# An antibody Fv against an ArnR1-like winged helix-turn-helix domain

The surface covered by this antibody centres on a long helix lined with acidic and basic side chains, flanked by polar loops and by a leucine patch on the C-terminal helix. It belongs to an ArnR1-like winged helix-turn-helix domain-containing protein from Candidatus Hydrogenedentes. All structures and binding effects here are model predictions, which experiments might not confirm.

Target sequence: MAHNRAFVERQRDIRLEVLNRLYDQRSANAKPPSPDFVWERELLRTDCAPDEVRFALGYLAETGEIAADGCKYRITAAGIRAVERLLLDHEGD

Starting Fv: VH: EVQLVESGGGVVQPGGSLRLSCAVSGFKVKVYDMHWVRQAPGKGLDWVSLIRRFARTGYYADSVKGRFTISRDSSKNSLYLQMNSLRTEDTALYYCAKQANGGYDDNGENLDIWGQGTMVTVSS VL: DIQMTQSPSSLSASVGDRVTITCRASQSVDNLLNWYQQKPGKAPKLLIYVADNLESGVPSRFSGSGSGTDFTLTISSLQPEDFATYYCQQSYFASRTFGPGTKVDIK

In silico complex, binder last:
Amino acid sequence: MAHNRAFVERQRDIRLEVLNRLYDQRSANAKPPSPDFVWERELLRTDCAPDEVRFALGYLAETGEIAADGCKYRITAAGIRAVERLLLDHEGD
Amino acid sequence: EVQLVESGGGVVQPGGSLRLSCAVSGFKVKVYDMHWVRQAPGKGLDWVSLIRRFARTGYYADSVKGRFTISRDSSKNSLYLQMNSLRTEDTALYYCAKQANGGYDDNGENLDIWGQGTMVTVSS
Amino acid sequence: DIQMTQSPSSLSASVGDRVTITCRASQSVDNLLNWYQQKPGKAPKLLIYVADNLESGVPSRFSGSGSGTDFTLTISSLQPEDFATYYCQQSYFASRTFGPGTKVDIK
């Protein structure tokens, strides 16, 4: 029995939700002077528990997929590549 | 031609199970947030579940948590709703719907394309 | 899940009347509120997104306003084809709650 499978899949999904929000924000703000950062409080409006979102932010900062500036975040080139690989690839279930 | 076609509805006794399918054409099911919305006869719209793009787990209305499971199969370009422990109040027409993509302010995560629904009747 | 209410639950009005439908959320949903029209036997159709943006192809007699917890859909001059039920839906939380609907009948 995969007693931790549901937890692992949930944590992966929360990380992807964060990346998707930051990816969409960056695309929406392509024209200057729009900021490409999202405030932590906006990311915390999800139904996920605040601790789960903060854990995902820490993980993604460690992998270099997002960058922090105080209480706001943006997606990096590495994060963009991760999202776009899923967009362009049938294997990204 | 963008099209959503639901199937798998039917008549089932309380406590039973059904699996609904939504066959998708015209776009890839994995790259959009996808939803199930139901409507009891003569009643209003009742949001049931969503699955975020690329996600493997979903979000659920309180009334169905623990009983319903949303999933997708990218190879079949299809969305599913596994319904267990069915109750008479689950009787409804079940729609599959596509969420528009974009930033929150651009599209409001609205449901821009709907299927015609598949009927589920839960009765003794 | 948050609670959504709509008022009135139903109304009858004459062609040309101004019709106002209200939607209230139990918590703030910022401006992330959508309006749908549903005619008998049909799937719902999006009218308004993000409180006040008119969907393409929707007649300009429809408008939306509000933010936070209180929102309004207005039909400036009711037409015979506007016989339908109207639903608000919040999209701020993952649970995409609909309001209970407002049925509009034309006299």

Heavy- and light-chain residues carry the prefixes H: and L: and are numbered sequentially along each chain; unprefixed residues are the target's. Each trial modifies the current lead, initially the starting Fv, and is compared with it.

## Trial 1: H:F54L/H:G58N/L:S95T

In CDR-H2, H:Phe54 rests against Leu86 and Leu87 while its backbone hydrogen-bonds to Arg12, and H:Gly58 grazes Arg10. In CDR-L3, the backbone of L:Ser95 bonds to Asp47.

The variant ranks far lower and is dropped. The model cannot place it reliably on the target, so there are no new contacts to examine. Leucine may fill the hydrophobic patch less well than a ring, but any of the mutations could be responsible.

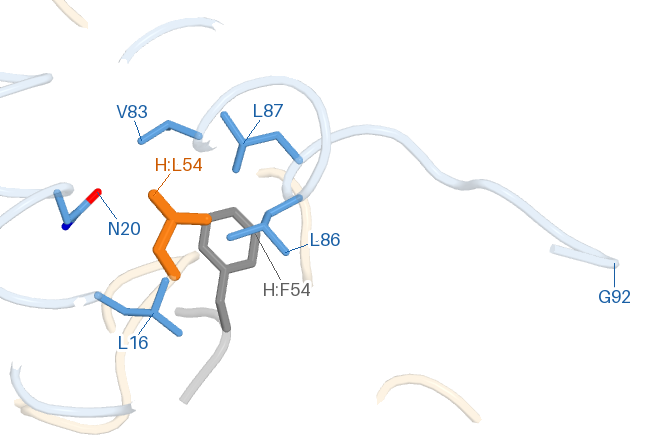
H:F54L near Leu16, Leu86 and Leu87, with the old side chain in gray, the new one in orange and target residues in blue. Only one of the repeated predictions is pictured each time, with dashes for its possible hydrogen bonds; the description keeps to bonds found in a majority of the models.

## Trial 2: L:S95P

Proline alone replaces L:Ser95, the residue whose backbone bonds to Asp47.

This design outperforms the start in silico by a wide margin and becomes the current lead. L:Pro95 makes no lasting target contact, and neighbouring L:Ala94 also loses its backbone bond to Asp47, although H:Tyr104 gains a hydrogen bond to Arg45. The contacts alone hardly explain so large a gain. Proline is common here in kappa light chains and may hold CDR-L3 in a suitable shape.

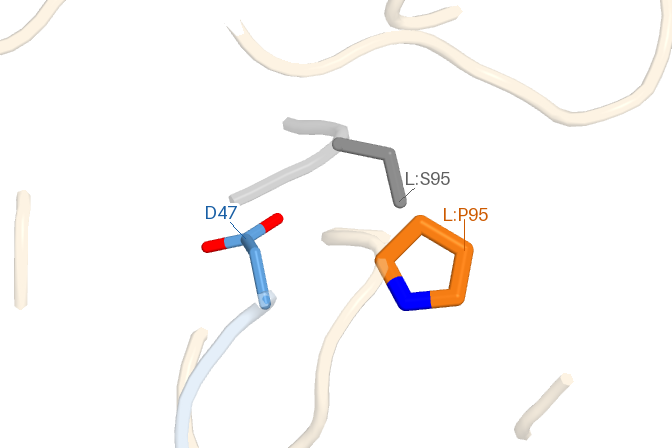
L:S95P beside Asp47.

## Trial 3: H:K30S/H:T57I/H:G102L

H:Lys30 lightly brushes His90, as H:Gly102 does Asp24. H:Thr57 hydrogen-bonds to Arg10 and Asp13, engaging the latter through both side chain and backbone.

The combination underperforms in silico and is set aside. H:Ser30 lies against His90, and H:Leu102 finds no regular partner. H:Ile57 meets Ala6, Glu9 and Arg10 but keeps only the backbone bond to Asp13. Removing a hydroxyl from among charged residues is a plausible cost, though it is not tested separately.

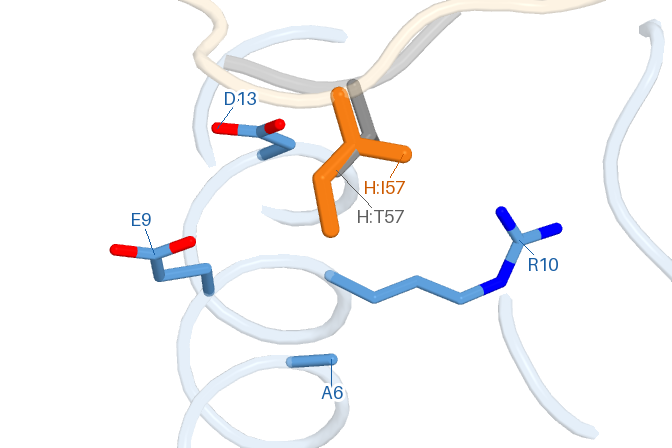
H:T57I with Ala6, Glu9, Arg10 and Asp13.

## Trial 4: H:V31N/H:R53P/H:F54Y

H:Val31 has no persistent contact in the current lead. H:Arg53 hydrogen-bonds to Asn20 and forms a salt bridge with Asp24, and H:Phe54 covers the leucine patch.

These mutations are predicted to be severely damaging and are discarded. No dependable binding mode emerges. Proline at H:53 is a natural suspect, since it can supply neither of arginine's polar interactions and restricts the CDR-H2 backbone.

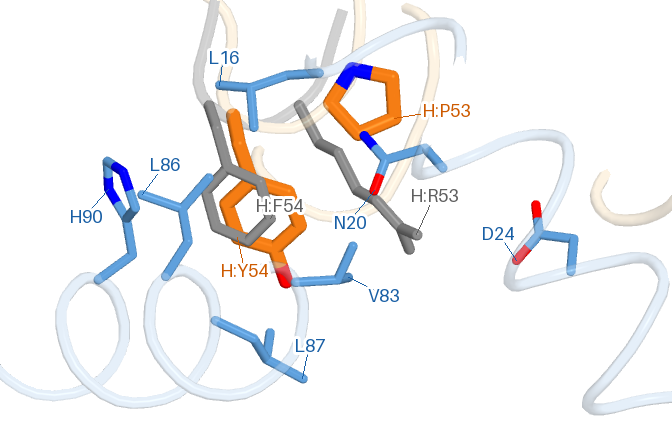
H:F54Y and H:R53P near Asn20, Asp24, Leu86 and Leu87.

## Trial 5: H:G102I/L:S91T/L:Y92R

H:Gly102 and L:Ser91 only skim Asp24 and Arg45, respectively. L:Tyr92 lies against Arg45 and hydrogen-bonds to it through its backbone.

The variant ranks lower, leaving the lead unchanged. Neither H:Ile102 nor L:Thr91 holds a target contact. L:Arg92 still meets Arg45, but now sets positive charge against positive charge, and both its backbone bond and the bond from H:Tyr104 disappear. A new salt bridge between L:Asp30 and Arg45 apparently does not compensate.

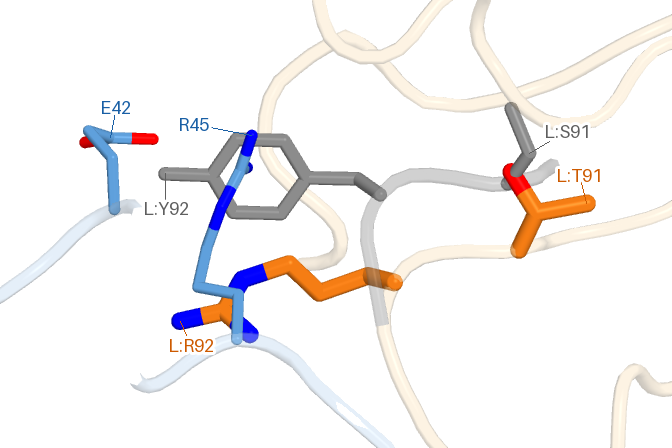
L:Y92R and L:S91T with Glu42 and Arg45.

## Trial 6: H:Y104S

Serine replaces H:Tyr104, a CDR-H3 residue that leans on Arg21 and Arg45 and hydrogen-bonds to the latter.

The mutation is predicted to be tolerated, with essentially no change in rank, and the lead keeps its tyrosine. H:Ser104 merely grazes Asp24. The ring's contacts thus seem dispensable, which also suggests that its bond to Arg45 was not the main source of the gain in trial 2.

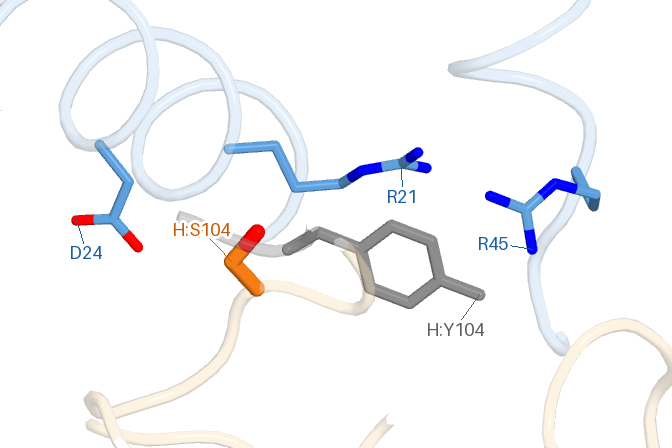
H:Y104S with Arg21, Asp24 and Arg45.

## Trial 7: H:V31P/H:G103R/L:L32Y

H:Val31 lacks a regular partner, H:Gly103 makes glancing contact with Asp24 and Gln25, and L:Leu32 just reaches Arg45.

Together the mutations are predicted to be advantageous, and all three pass into the current lead. H:Arg103 extends along Gln25 and Ala30 and hydrogen-bonds to the backbones of Gln25 and Pro35. H:Pro31 brushes Leu87, and L:Tyr32 has no stable contact, though L:Phe93 now meets Arg45. A long hydrogen-bond donor suits exposed backbone carbonyls, making arginine the most visible explanation, but the other two mutations may contribute by shaping their loops.

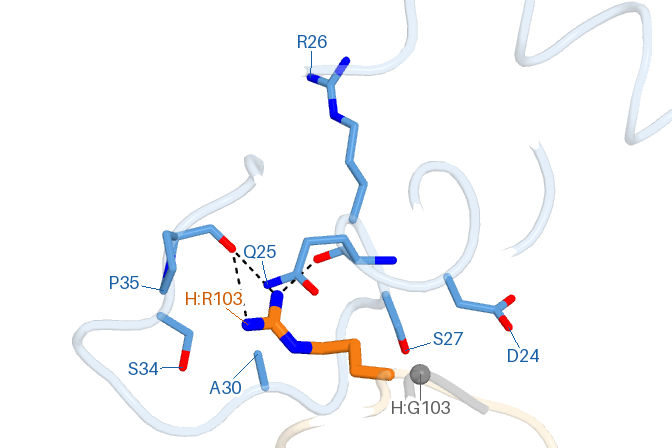
H:G103R with Asp24, Gln25, Ala30 and Pro35.

## Trial 8: L:Y92W

A larger ring replaces L:Tyr92, which holds Arg45 by close contact and a backbone hydrogen bond.

Tryptophan ranks lower and is not kept. It still lies against Arg45, but the backbone bond is missing, as are the contact of L:Phe93 with Arg45 and the close fit of H:Tyr59 against Glu17. The bulkier indole may subtly shift how the Fv sits.

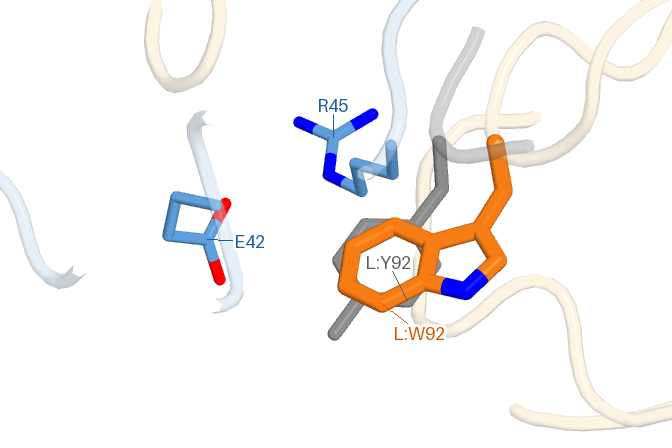
L:Y92W beside Glu42 and Arg45.

## Trial 9: H:F54W/H:R56P/H:Y104F

H:Phe54 joins the leucine patch and bonds to Arg12, while H:Tyr104 touches Arg21 and bonds to Arg45. H:Arg56, although close to Arg5 and Arg12, forms a salt bridge with Glu9 and a backbone bond to Asp13.

In silico the variant underperforms badly and is rejected. H:Trp54 meets Asn20, Leu87 and His90, giving up Leu86 and Arg12, and H:Phe104 spreads over Arg21, Gln25, Val38 and Glu42. H:Pro56 touches Asp13 but has neither a charge nor an amide hydrogen to offer, and H:Thr57 loses its own backbone bond to Asp13. Since H:104 accepted serine, disruption of CDR-H2 is the likelier cause.

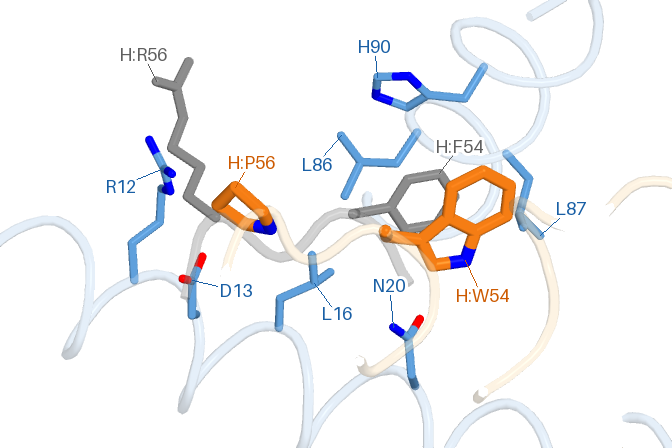
H:F54W and H:R56P near Arg12, Asp13, Asn20, Leu87 and His90.

## Trial 10: H:K28L/H:R103H/L:N53E

H:Lys28 is in marginal contact with His90, H:Arg103 bonds to the backbones of Gln25 and Pro35, and L:Asn53 in CDR-L2 hydrogen-bonds to Lys31.

The set is predicted to be damaging, so the lead stands. H:Leu28 settles against His90. H:His103 meets Asp24 and bonds to Gln25 but no longer reaches Ala30 or Pro35, and L:Glu53 fails to engage Lys31 despite its complementary charge. The H:Arg56 bridge to Glu9 also goes. Lost reach into the target loop may matter, though no single mutation can be blamed.

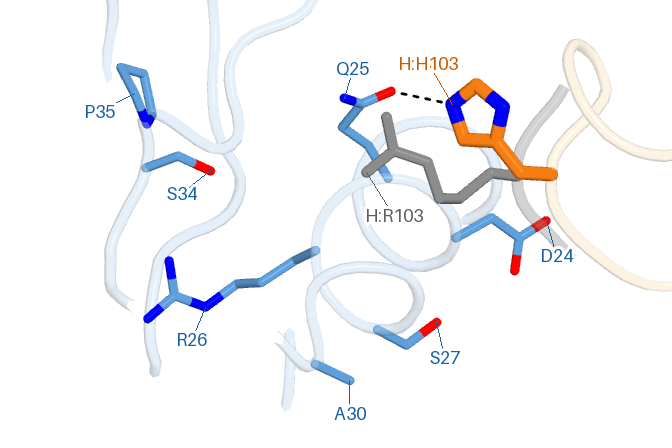
H:R103H with Asp24, Gln25, Ala30 and Pro35.

## Trial 11: H:R52E

This mutation reverses the charge of H:Arg52, which forms salt bridges with Glu17 and Asp47.

The design ranks far below the current lead and is abandoned. Its placement on the target becomes uncertain. A carboxylate between two acidic residues would replace attraction with repulsion, and because the change is made alone, the position is directly implicated.

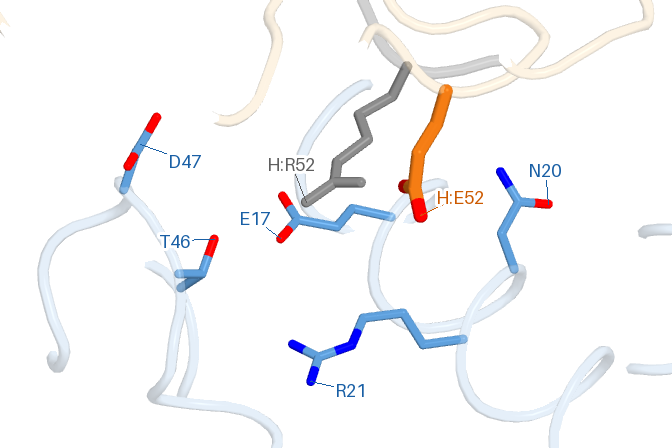
H:R52E with Glu17, Arg21 and Asp47.

## Trial 12: H:R52K/H:G58S/H:R103S

H:Arg52 links Glu17 and Asp47, H:Gly58 skims Arg10, and H:Arg103 reaches the backbones of Gln25 and Pro35.

Heavy damage is predicted, and none of the mutations is retained. Again the model finds no convincing arrangement. Lysine preserves the charge but may not span both carboxylates as a guanidinium can. However, serine is too short to replace H:Arg103, and H:Gly58 may need its backbone freedom, so lysine is not proven to be the cause.

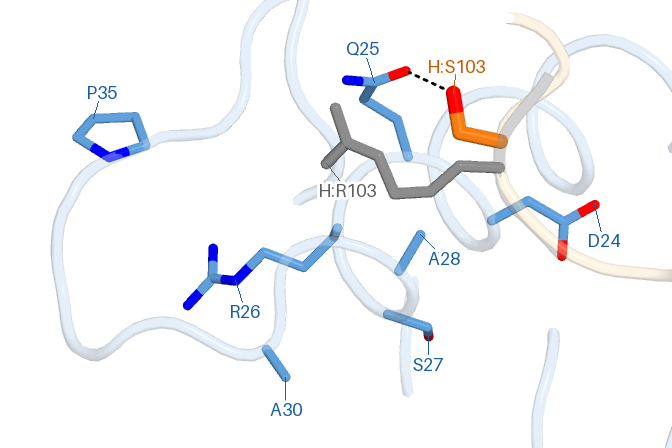
H:R103S near Gln25, Ala30 and Pro35.

## Trial 13: H:R53N/H:R56Y/L:F93S

H:Arg53 bonds to Asn20 and pairs with Asp24, H:Arg56 pairs with Glu9, and L:Phe93 rests on Arg45.

The variant falls far lower in rank and goes no further. H:Asn53 retains a bond to Asn20, and H:Tyr56 lies along Glu9, Arg12 and Asp13 with its backbone bond intact, but neither can form a salt bridge. L:Ser93 scarcely reaches Arg45, and H:Arg103 releases Gln25 and Ala30. The added contacts seem a poor substitute for charge pairing along the helix.

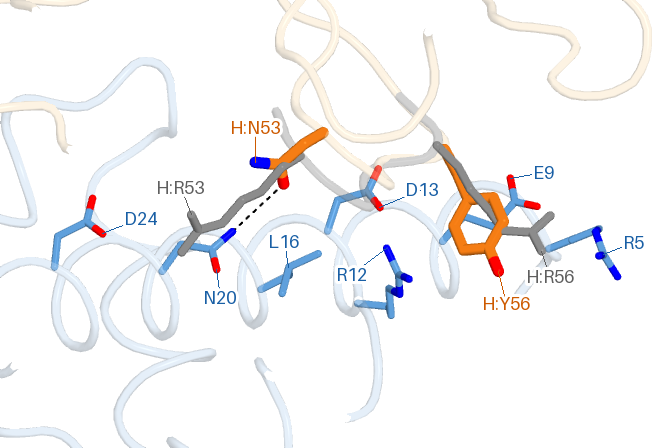
H:R56Y and H:R53N with Glu9, Arg12, Asp13, Asn20 and Asp24.

## Trial 14: H:F54Y

A hydroxyl is added to H:Phe54, the ring that covers Leu86 and Leu87 while its backbone bonds to Arg12.

The variant ranks about level with the current lead, which keeps phenylalanine. H:Tyr54 reproduces these contacts, although H:Arg53 loses a hydrogen bond to Asn20. The patch appears to accept either ring, pointing to the other mutations as the source of the drop in trial 4.

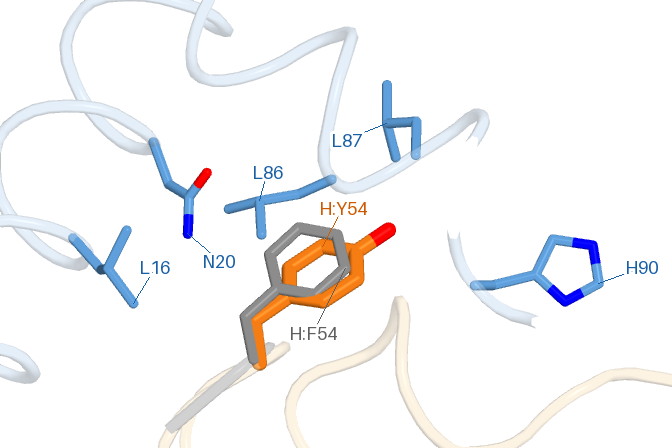
H:F54Y with Asn20, Leu86, Leu87 and His90.

## Trial 15: H:K28R/H:R52Y/L:Y92W

H:Lys28 grazes His90, H:Arg52 bridges Glu17 and Asp47, and L:Tyr92 holds Arg45.

This combination greatly underperforms in silico and is not adopted. H:Arg28 lies against His90, and L:Trp92 here keeps the backbone bond to Arg45, so loss of that bond is not inherent to tryptophan. H:Tyr52 touches both acidic residues and hydrogen-bonds to Asp47, but cannot balance their charge. Glu17 loses its contacts with H:Tyr59 and now lies near H:Asp33. Uncompensated negative charge probably adds to the penalty seen for tryptophan alone.

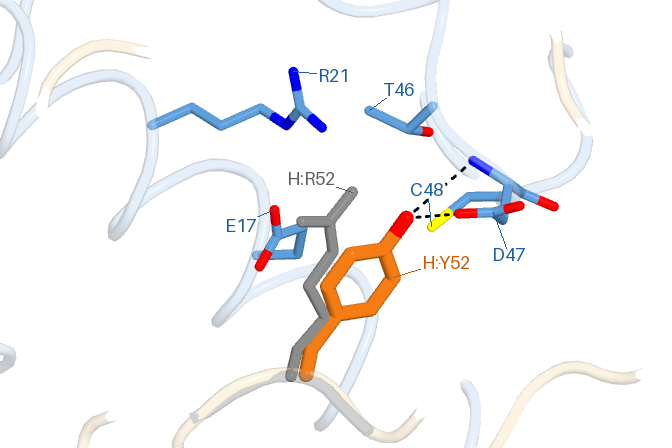
H:R52Y with Glu17, Arg21 and Asp47.

## The resulting design

The best design overall comes from trial 7 and carries H:V31P/H:G103R/L:L32Y/L:S95P. It ranks far higher than the start, and its interface is predicted with confidence.

Final Fv: VH: EVQLVESGGGVVQPGGSLRLSCAVSGFKVKPYDMHWVRQAPGKGLDWVSLIRRFARTGYYADSVKGRFTISRDSSKNSLYLQMNSLRTEDTALYYCAKQANGRYDDNGENLDIWGQGTMVTVSS VL: DIQMTQSPSSLSASVGDRVTITCRASQSVDNYLNWYQQKPGKAPKLLIYVADNLESGVPSRFSGSGSGTDFTLTISSLQPEDFATYYCQQSYFAPRTFGPGTKVDIK

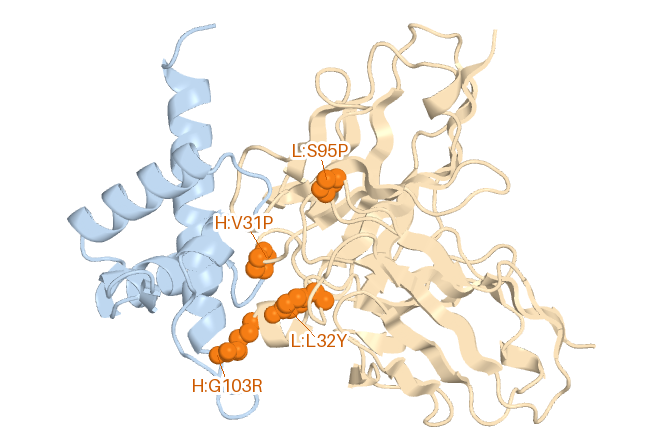
The whole final complex, with the target in pale blue, the binder in pale orange and side chains that differ from the start as orange spheres.

## What this target wants from a binder

The predictions favor a positively charged CDR-H2 facing the acidic residues of the long helix. The clearest case is arginine at H:52, between Glu17 and Asp47. Arginines at H:53 and H:56, paired with Asp24 and Glu9, and a hydroxyl at H:57 for Asp13 are supported only by combined mutations. Phenylalanine or tyrosine at H:54 suits the leucine patch.

Around this core, the models prefer proline at L:95, probably for loop shape, and tyrosine over tryptophan at L:92 beside Arg45. Arginine at H:103, introduced together with H:Pro31 and L:Tyr32, appears well suited to the backbone of Gln25 and Pro35. H:104 can be small at little predicted cost.

The changes to avoid, on this computed evidence, are acidic residues at H:52 and, less certainly, neutral replacements for the CDR-H2 arginines, prolines at H:53 or H:56, and positive charge at L:92.